# Shaping a nanobody against phosphoglycerate mutase

A glutamine on a helix of phosphoglycerate mutase from Bacillota marked this binding site, where three residues of the starting nanobody converged on it. All structures and binding effects described here were computed, so experiments might tell a different story.

Target sequence: MRHGKAEPFQEGRADQDRELTAKGKKQSVMMADLALRWWPEGKTSLWASPYVRACQTAAFLEQTLDIETFHTHPAIAEGNLQGLYEEVLCKEKADIVCIVGHSPYLDQWAAKWTGTAVDFKTGSMALFEYDPYSGNEGSASLVLYLHPKAALFMK

Starting nanobody: QVQLVESGGGMVQPGGSLRLSCAASGFTFSDYLMSWVRRAPGKGPEWVSVIISSGAISSYADSVEGRFTISRDNAKNTLYLQMNSLKPEDTALYYCARIGGRRGRRGKSYWGQGTQVTVSS

The predicted pose of the binder on its target:
Amino acid sequence: MRHGKAEPFQEGRADQDRELTAKGKKQSVMMADLALRWWPEGKTSLWASPYVRACQTAAFLEQTLDIETFHTHPAIAEGNLQGLYEEVLCKEKADIVCIVGHSPYLDQWAAKWTGTAVDFKTGSMALFEYDPYSGNEGSASLVLYLHPKAALFMK
Amino acid sequence: QVQLVESGGGMVQPGGSLRLSCAASGFTFSDYLMSWVRRAPGKGPEWVSVIISSGAISSYADSVEGRFTISRDNAKNTLYLQMNSLKPEDTALYYCARIGGRRGRRGKSYWGQGTQVTVSS
Repeated sequence: MRHGKAEPFQEGRADQDRELTAKGKKQSVMMADLALRWWPEGKTSLWASPYVRACQTAAFLEQTLDIETFHTHPAIAEGNLQGLYEEVLCKEKADIVCIVGHSPYLDQWAAKWTGTAVDFKTGSMALFEYDPYSGNEGSASLVLYLHPKAALFMK
Repeated sequence: QVQLVESGGGMVQPGGSLRLSCAASGFTFSDYLMSWVRRAPGKGPEWVSVIISSGAISSYADSVEGRFTISRDNAKNTLYLQMNSLKPEDTALYYCARIGGRRGRRGKSYWGQGTQVTVSS
């Protein structure tokens, strides 16, 4: 999942402290509510970028889906797929791993795993069938991509 | 048993204000995301507002943004909705809801009995 719409960058403010806008909060709520309908069965492990906007986005998902395991990892903010793979993805025992992060890194990881371009808009989600033991840093097939506008048309 | 009891509804003129309360019992209130939902006459349920368990983040439907404020007091196990600048379109039965639970479990949301809000001249 890419974090919801955030406040614009301002000179003299730390980027990691930028918060969700009212629109970004609404995206996060609507996408989490939609996720109740299609989320796969099993245990979820939720990993977010430590940046405020990603943690705020993840909080709506965590509490809507009643996720017990929520962590942050700096590799998600840094675009460090190798670090995330070595410390999390190849060791993860949960049935579902959810990542809340940033563009362009999520787009790059999805393209590497699938060979398919995925354009993550703010608040968008994608579901993959992921194999951590295939290829370099895993491989995946895209199952579902949801643009945040989908929540306006689905009940 | 999970219980949610709404109060503070009533009749008010357009432009008026009301404060709804929801007393929660039978669960650890501070662990849950809470929501307000309303049902207008002849319509289905409409989401109004949501607040995370800590109270630090909330969100609103476009129709109430800037007029309504959701809050919670975790020490008192109480959810609130401050409704300002009320319009006839806000006339509805307002429900307090505990949202969430295990995915794929449709019966996991809990609702109160509702409190009626009527905005009329």

Numbering runs sequentially along each chain and follows no antibody scheme. The target's glutamine, Gln63, packed against binder Leu33 in CDR1 and Ile52 in CDR2, and hydrogen-bonded with binder Ser53. Binder Trp47 and Val50 rested on target Val29, while binder Asp62 formed a salt bridge with target Lys26. Each variant was made from the best design so far, called the template, and compared with it.

## CDR2 and the CDR3 loop

S59L with R103F greatly weakened predicted binding. Binder Ser59 in CDR2 had packed against target Lys25, whereas Arg103 in CDR3 had no steady partner. The variant could not be placed reliably on the target. Leucine may have crowded the space beside Lys25, but the two swaps were not separated.

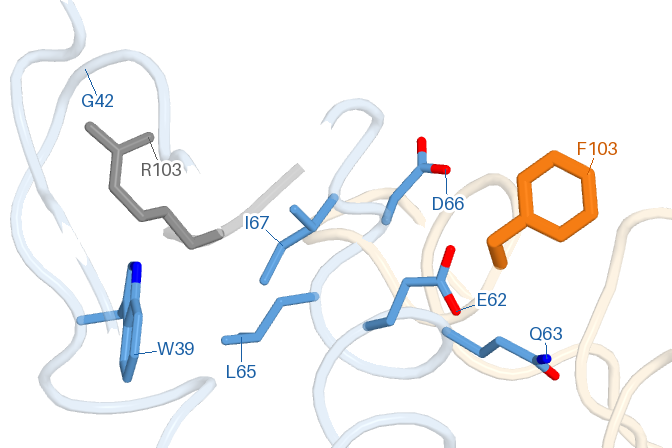
R103F near target Trp39 and Asp66, with the variant laid onto the template's pose, the old side chain gray, the new one orange and target residues blue. In every panel, a dashed line is a polar contact in that particular model; the text goes by what most predictions agree on, which may be fewer bonds.

The prediction for S53D with S59T was a large setback. Binder Ser53 had made two hydrogen bonds with target Gln63, one involving backbone, and no dependable pose remained. Aspartate might have been repelled by nearby target Glu62, or threonine's branch might have fitted poorly against target Lys25.

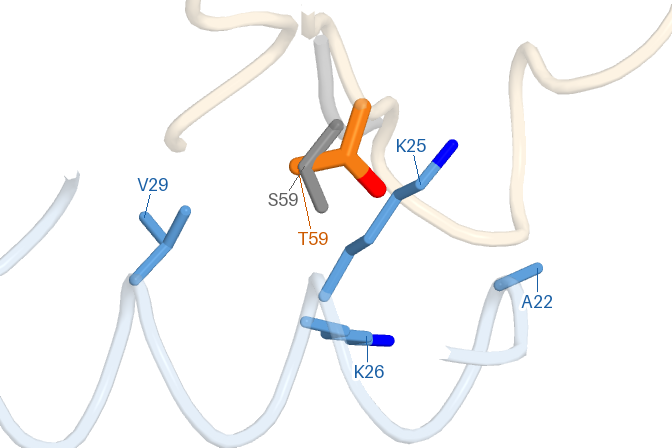
S59T beside target Ala22, Lys25, Lys26 and Val29.

With S53T and G101D, the binder was predicted to hold the target far less firmly. Binder Gly101 in CDR3 had only grazed target Thr64 and Asp66, and the new arrangement was uncertain. An added acid near Asp66 could have been unfavorable, as could an extra methyl group beside the hydrogen bonds to target Gln63.

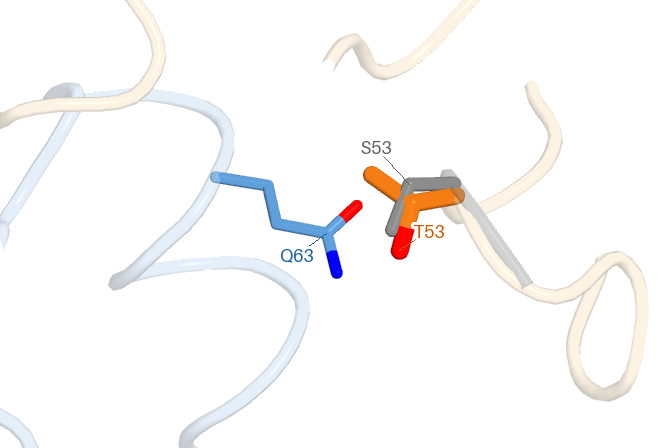
S53T beside target Gln63, with the variant laid onto the template's pose.

When R103L was introduced alone, predicted binding stayed about the same. The binder's new leucine packed against target Trp39, giving this position a hydrophobic partner, but binder Ser59 lost its contact with target Lys25. The gain and loss may have canceled, and the swap was not kept.

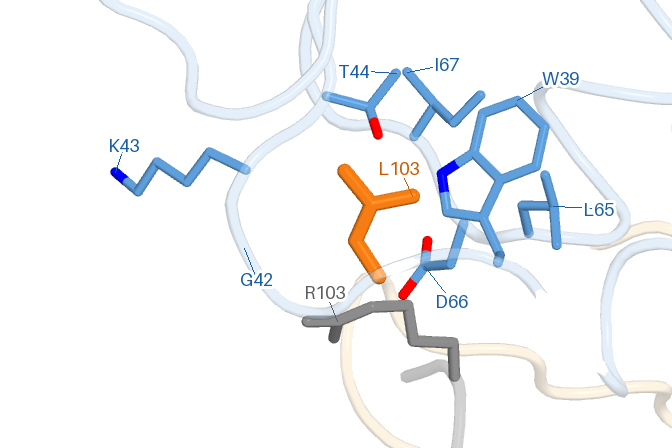
R103L near target Trp39 and Leu65, with the old binder laid onto the new pose.

S59F with R103Y sharply weakened computed binding. The small serine against target Lys25 and the unpartnered arginine both became aromatic, and no trustworthy pose emerged. Crowding at binder position 59 was again plausible, although leucine's acceptance at position 103 did not prove that a ring would fit there.

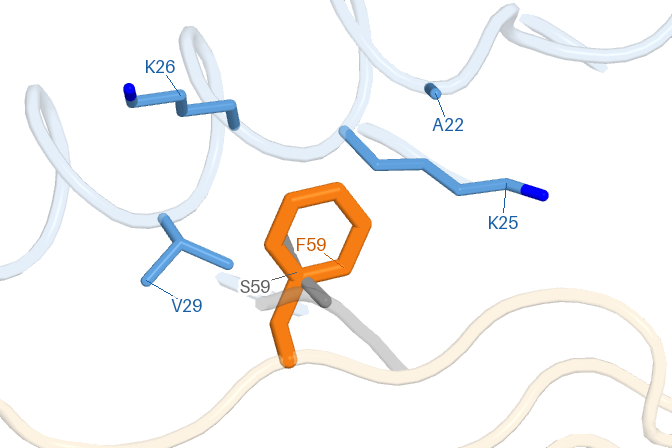
S59F beside target Ala22, Lys25, Lys26 and Val29.

## The helix bearing target Phe60 and Gln63

A56D with I57V amounted to a predicted setback. In CDR2, binder Ala56 had no stable contact, but Ile57 had spanned target Lys25, Gln56 and Phe60. The variant's contacts could not be assigned. Valine, one carbon smaller, may have covered that surface less well, and the new charge may also have contributed.

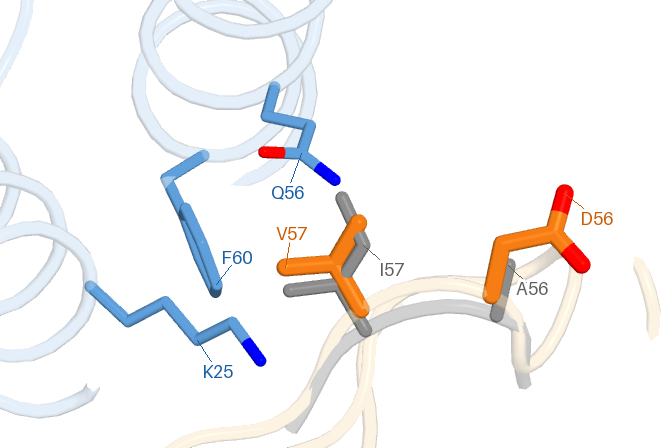
I57V and A56D with target Lys25, Gln56 and Phe60.

With I52Y, the modelled binder held the target much less firmly. Binder Ile52 had packed against target Phe60 and Gln63, and the tyrosine variant found no convincing pose. Because this swap stood alone, the loss belonged to position 52, which probably lacked room for a large ring with a polar tip.

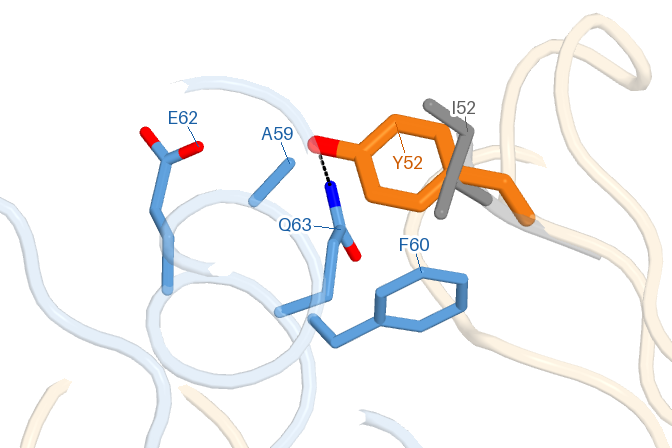
I52Y beside target Ala59, Phe60, Glu62 and Gln63.

When S53Y and R103Y were introduced, expected binding fell steeply. No reliable pose showed whether the hydrogen bonds from binder position 53 to target Gln63 survived. A rigid ring could have disturbed them, but every variant with an aromatic residue at binder position 103 had also fared badly, leaving the cause unresolved.

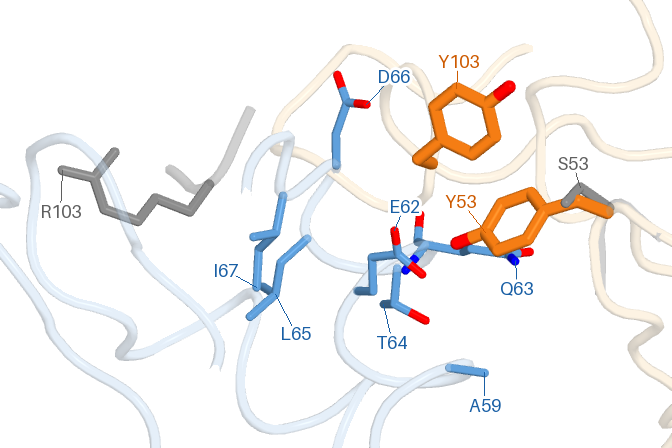
S53Y and R103Y near target Glu62, Gln63 and Asp66, with the variant laid onto the template's pose.

L33M with I52L improved predicted binding, and this variant replaced the starting design as the template. Binder Met33 kept the contact with target Gln63 and added Thr64. Binder Leu52 retained target Phe60 and Gln63 and added Ala59. Methionine's flexible reach and leucine's different branching apparently fitted the helix more closely, although neither swap could be credited alone.

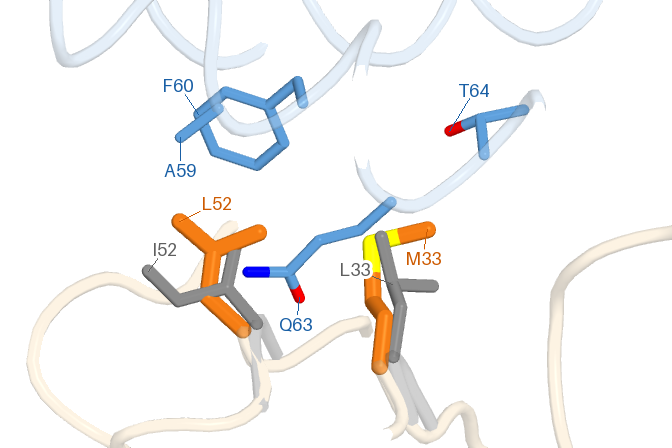
L33M and I52L against target Ala59, Phe60, Gln63 and Thr64.

The computed result for S54D was a setback. Neither serine nor aspartate at this CDR2 position touched the target steadily. Elsewhere, binder Arg103 gained packing against target Asp66, while binder Arg106 lost its contact with target Leu36. These indirect changes did not clearly explain the result, and the template stayed.

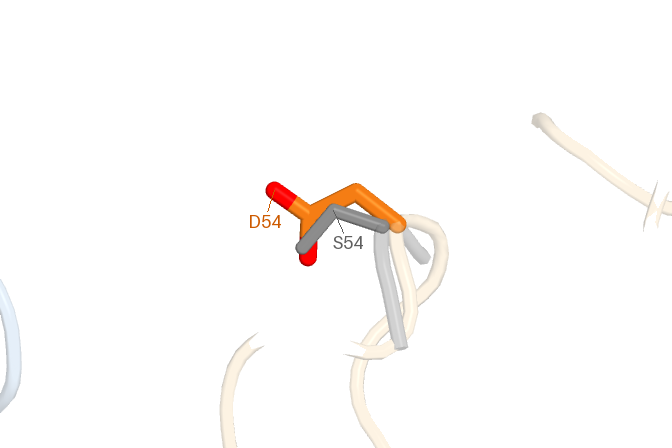
S54D, with no target residue near enough to be drawn.

With S53K, the binder was predicted to hold the target more firmly, and it became the template. The pose shifted, and binder Lys53 formed a salt bridge with target Glu62. It kept the backbone hydrogen bond to target Gln63, while packing replaced serine's other hydrogen bond. Lysine probably suited the site because its flexible chain could lie along the glutamine and deliver a positive charge to the glutamate, which aspartate, threonine and tyrosine could not do.

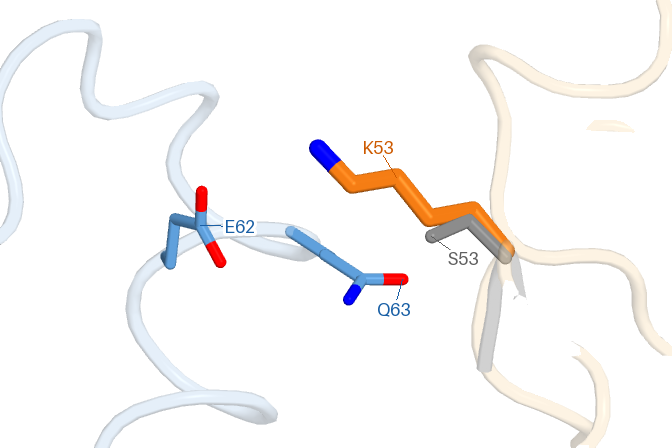
S53K beside target Glu62 and Gln63.

## The CDR3 arginines and the CDR2 face

When S59I and R102K were introduced, predicted binding weakened greatly. In the template, binder Arg102 packed against target Trp39 and Leu65 and hydrogen-bonded to the backbone of Pro40 and Gly42. The variant had no dependable pose. Lysine may have failed to reproduce those bonds, but this was also another enlargement of binder Ser59 beside target Lys25.

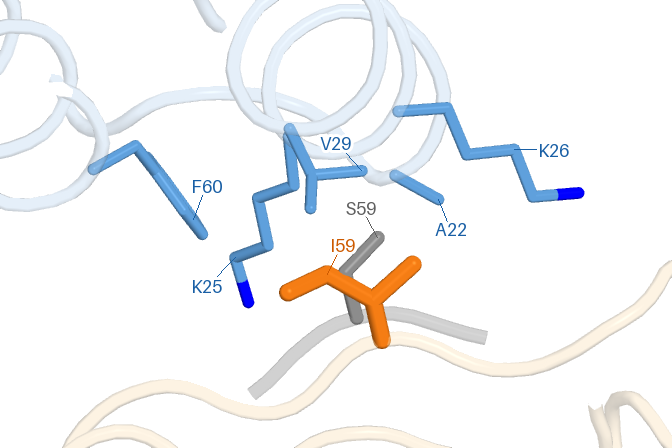
S59I among target Lys25, Lys26, Val29 and Phe60.

R102S with R106S had little effect on computed binding and was not carried forward. Neither serine held a steady contact, so the binder lost both the Arg102 network and the salt bridge from Arg106 to target Asp66. A new salt bridge between binder framework Glu65 and target Lys26 may have compensated. Arg102 thus appeared dispensable here, making S59I the likelier cause of the preceding loss.

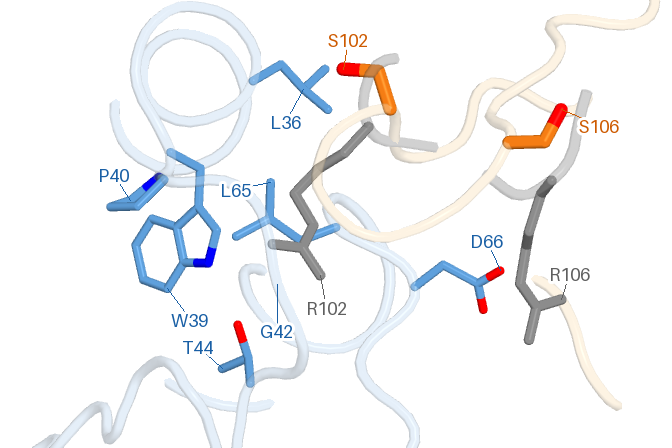
R102S and R106S near target Trp39, Pro40, Leu65 and Asp66.

I57L with R106G was a predicted improvement and became the template. Binder Leu57 kept target Gln56 and Phe60 but no longer touched Lys25, and binder Gly106 gave up the packing and salt bridge with target Asp66. Lost contacts did not explain a gain. Leucine may have fitted Phe60 more comfortably, or glycine may have let CDR3 settle differently.

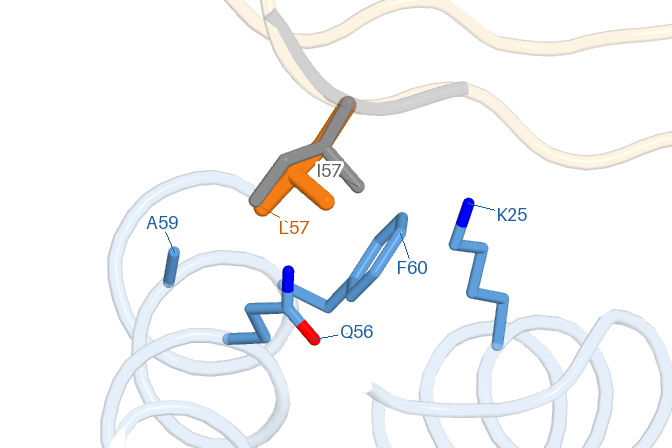
I57L beside target Lys25, Gln56, Ala59 and Phe60.

With L52V and S59G, the modelled binder held the target about as firmly, so the template stayed. Binder Val52 kept target Phe60 and Gln63 but lost Ala59, while binder Gly59 left target Lys25 and merely brushed Val29 and Phe60. Binder Lys53 also lost its salt bridge. New packing may have offset this, as binder Met33, Trp47 and Leu57 reached target Phe60, Met30 and Lys25, respectively.

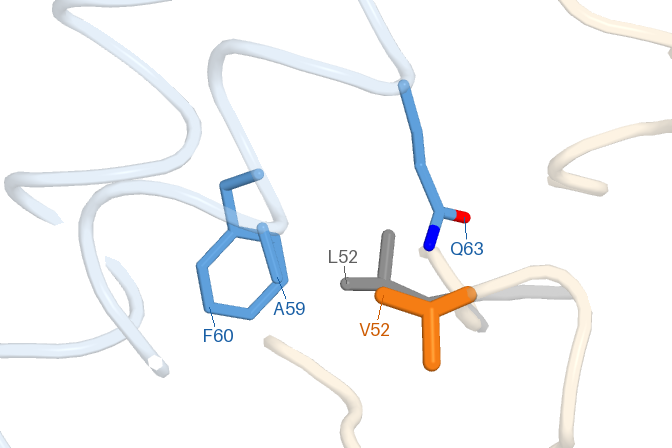
L52V beside target Ala59, Phe60 and Gln63.

## The whole interface

The best design carried L33M, I52L, S53K, I57L and R106G. Its predicted binding was far better than the starting nanobody's, and its interface was modelled with confidence.

Final nanobody: QVQLVESGGGMVQPGGSLRLSCAASGFTFSDYMMSWVRRAPGKGPEWVSVILKSGALSSYADSVEGRFTISRDNAKNTLYLQMNSLKPEDTALYYCARIGGRRGRGGKSYWGQGTQVTVSS

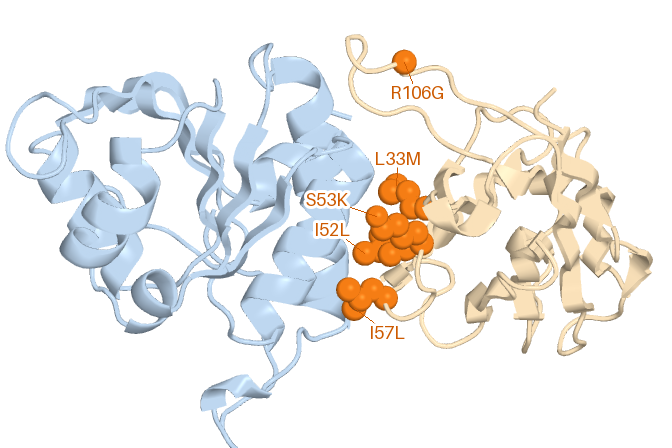
The final complex, with the target pale blue, the binder pale orange and side chains that differ from the start as orange spheres.

The predictions favored nonaromatic, hydrophobic side chains against the target helix around Phe60 and Gln63: methionine at binder position 33 and leucines at 52 and 57. At position 53 they favored lysine, which engaged both target Gln63 and Glu62. Binder Trp47 and Val50 on target Val29, and binder Asp62 against target Lys26, also carried the interface but were never varied.

In CDR3, binder Arg102 lay against target Trp39 and Leu65, and the unvaried Arg105 formed salt bridges with target Asp66 and Glu68. Binder position 106 needed no arginine.

The predictions disfavored tyrosine at binder position 52 and aspartate at 54, each tested alone. Paired swaps suggested, less certainly, keeping position 59 as small as serine and avoiding aromatic rings at 53 and 103, threonine at 53, valine at 57, and new acids at 53, 56 and 101.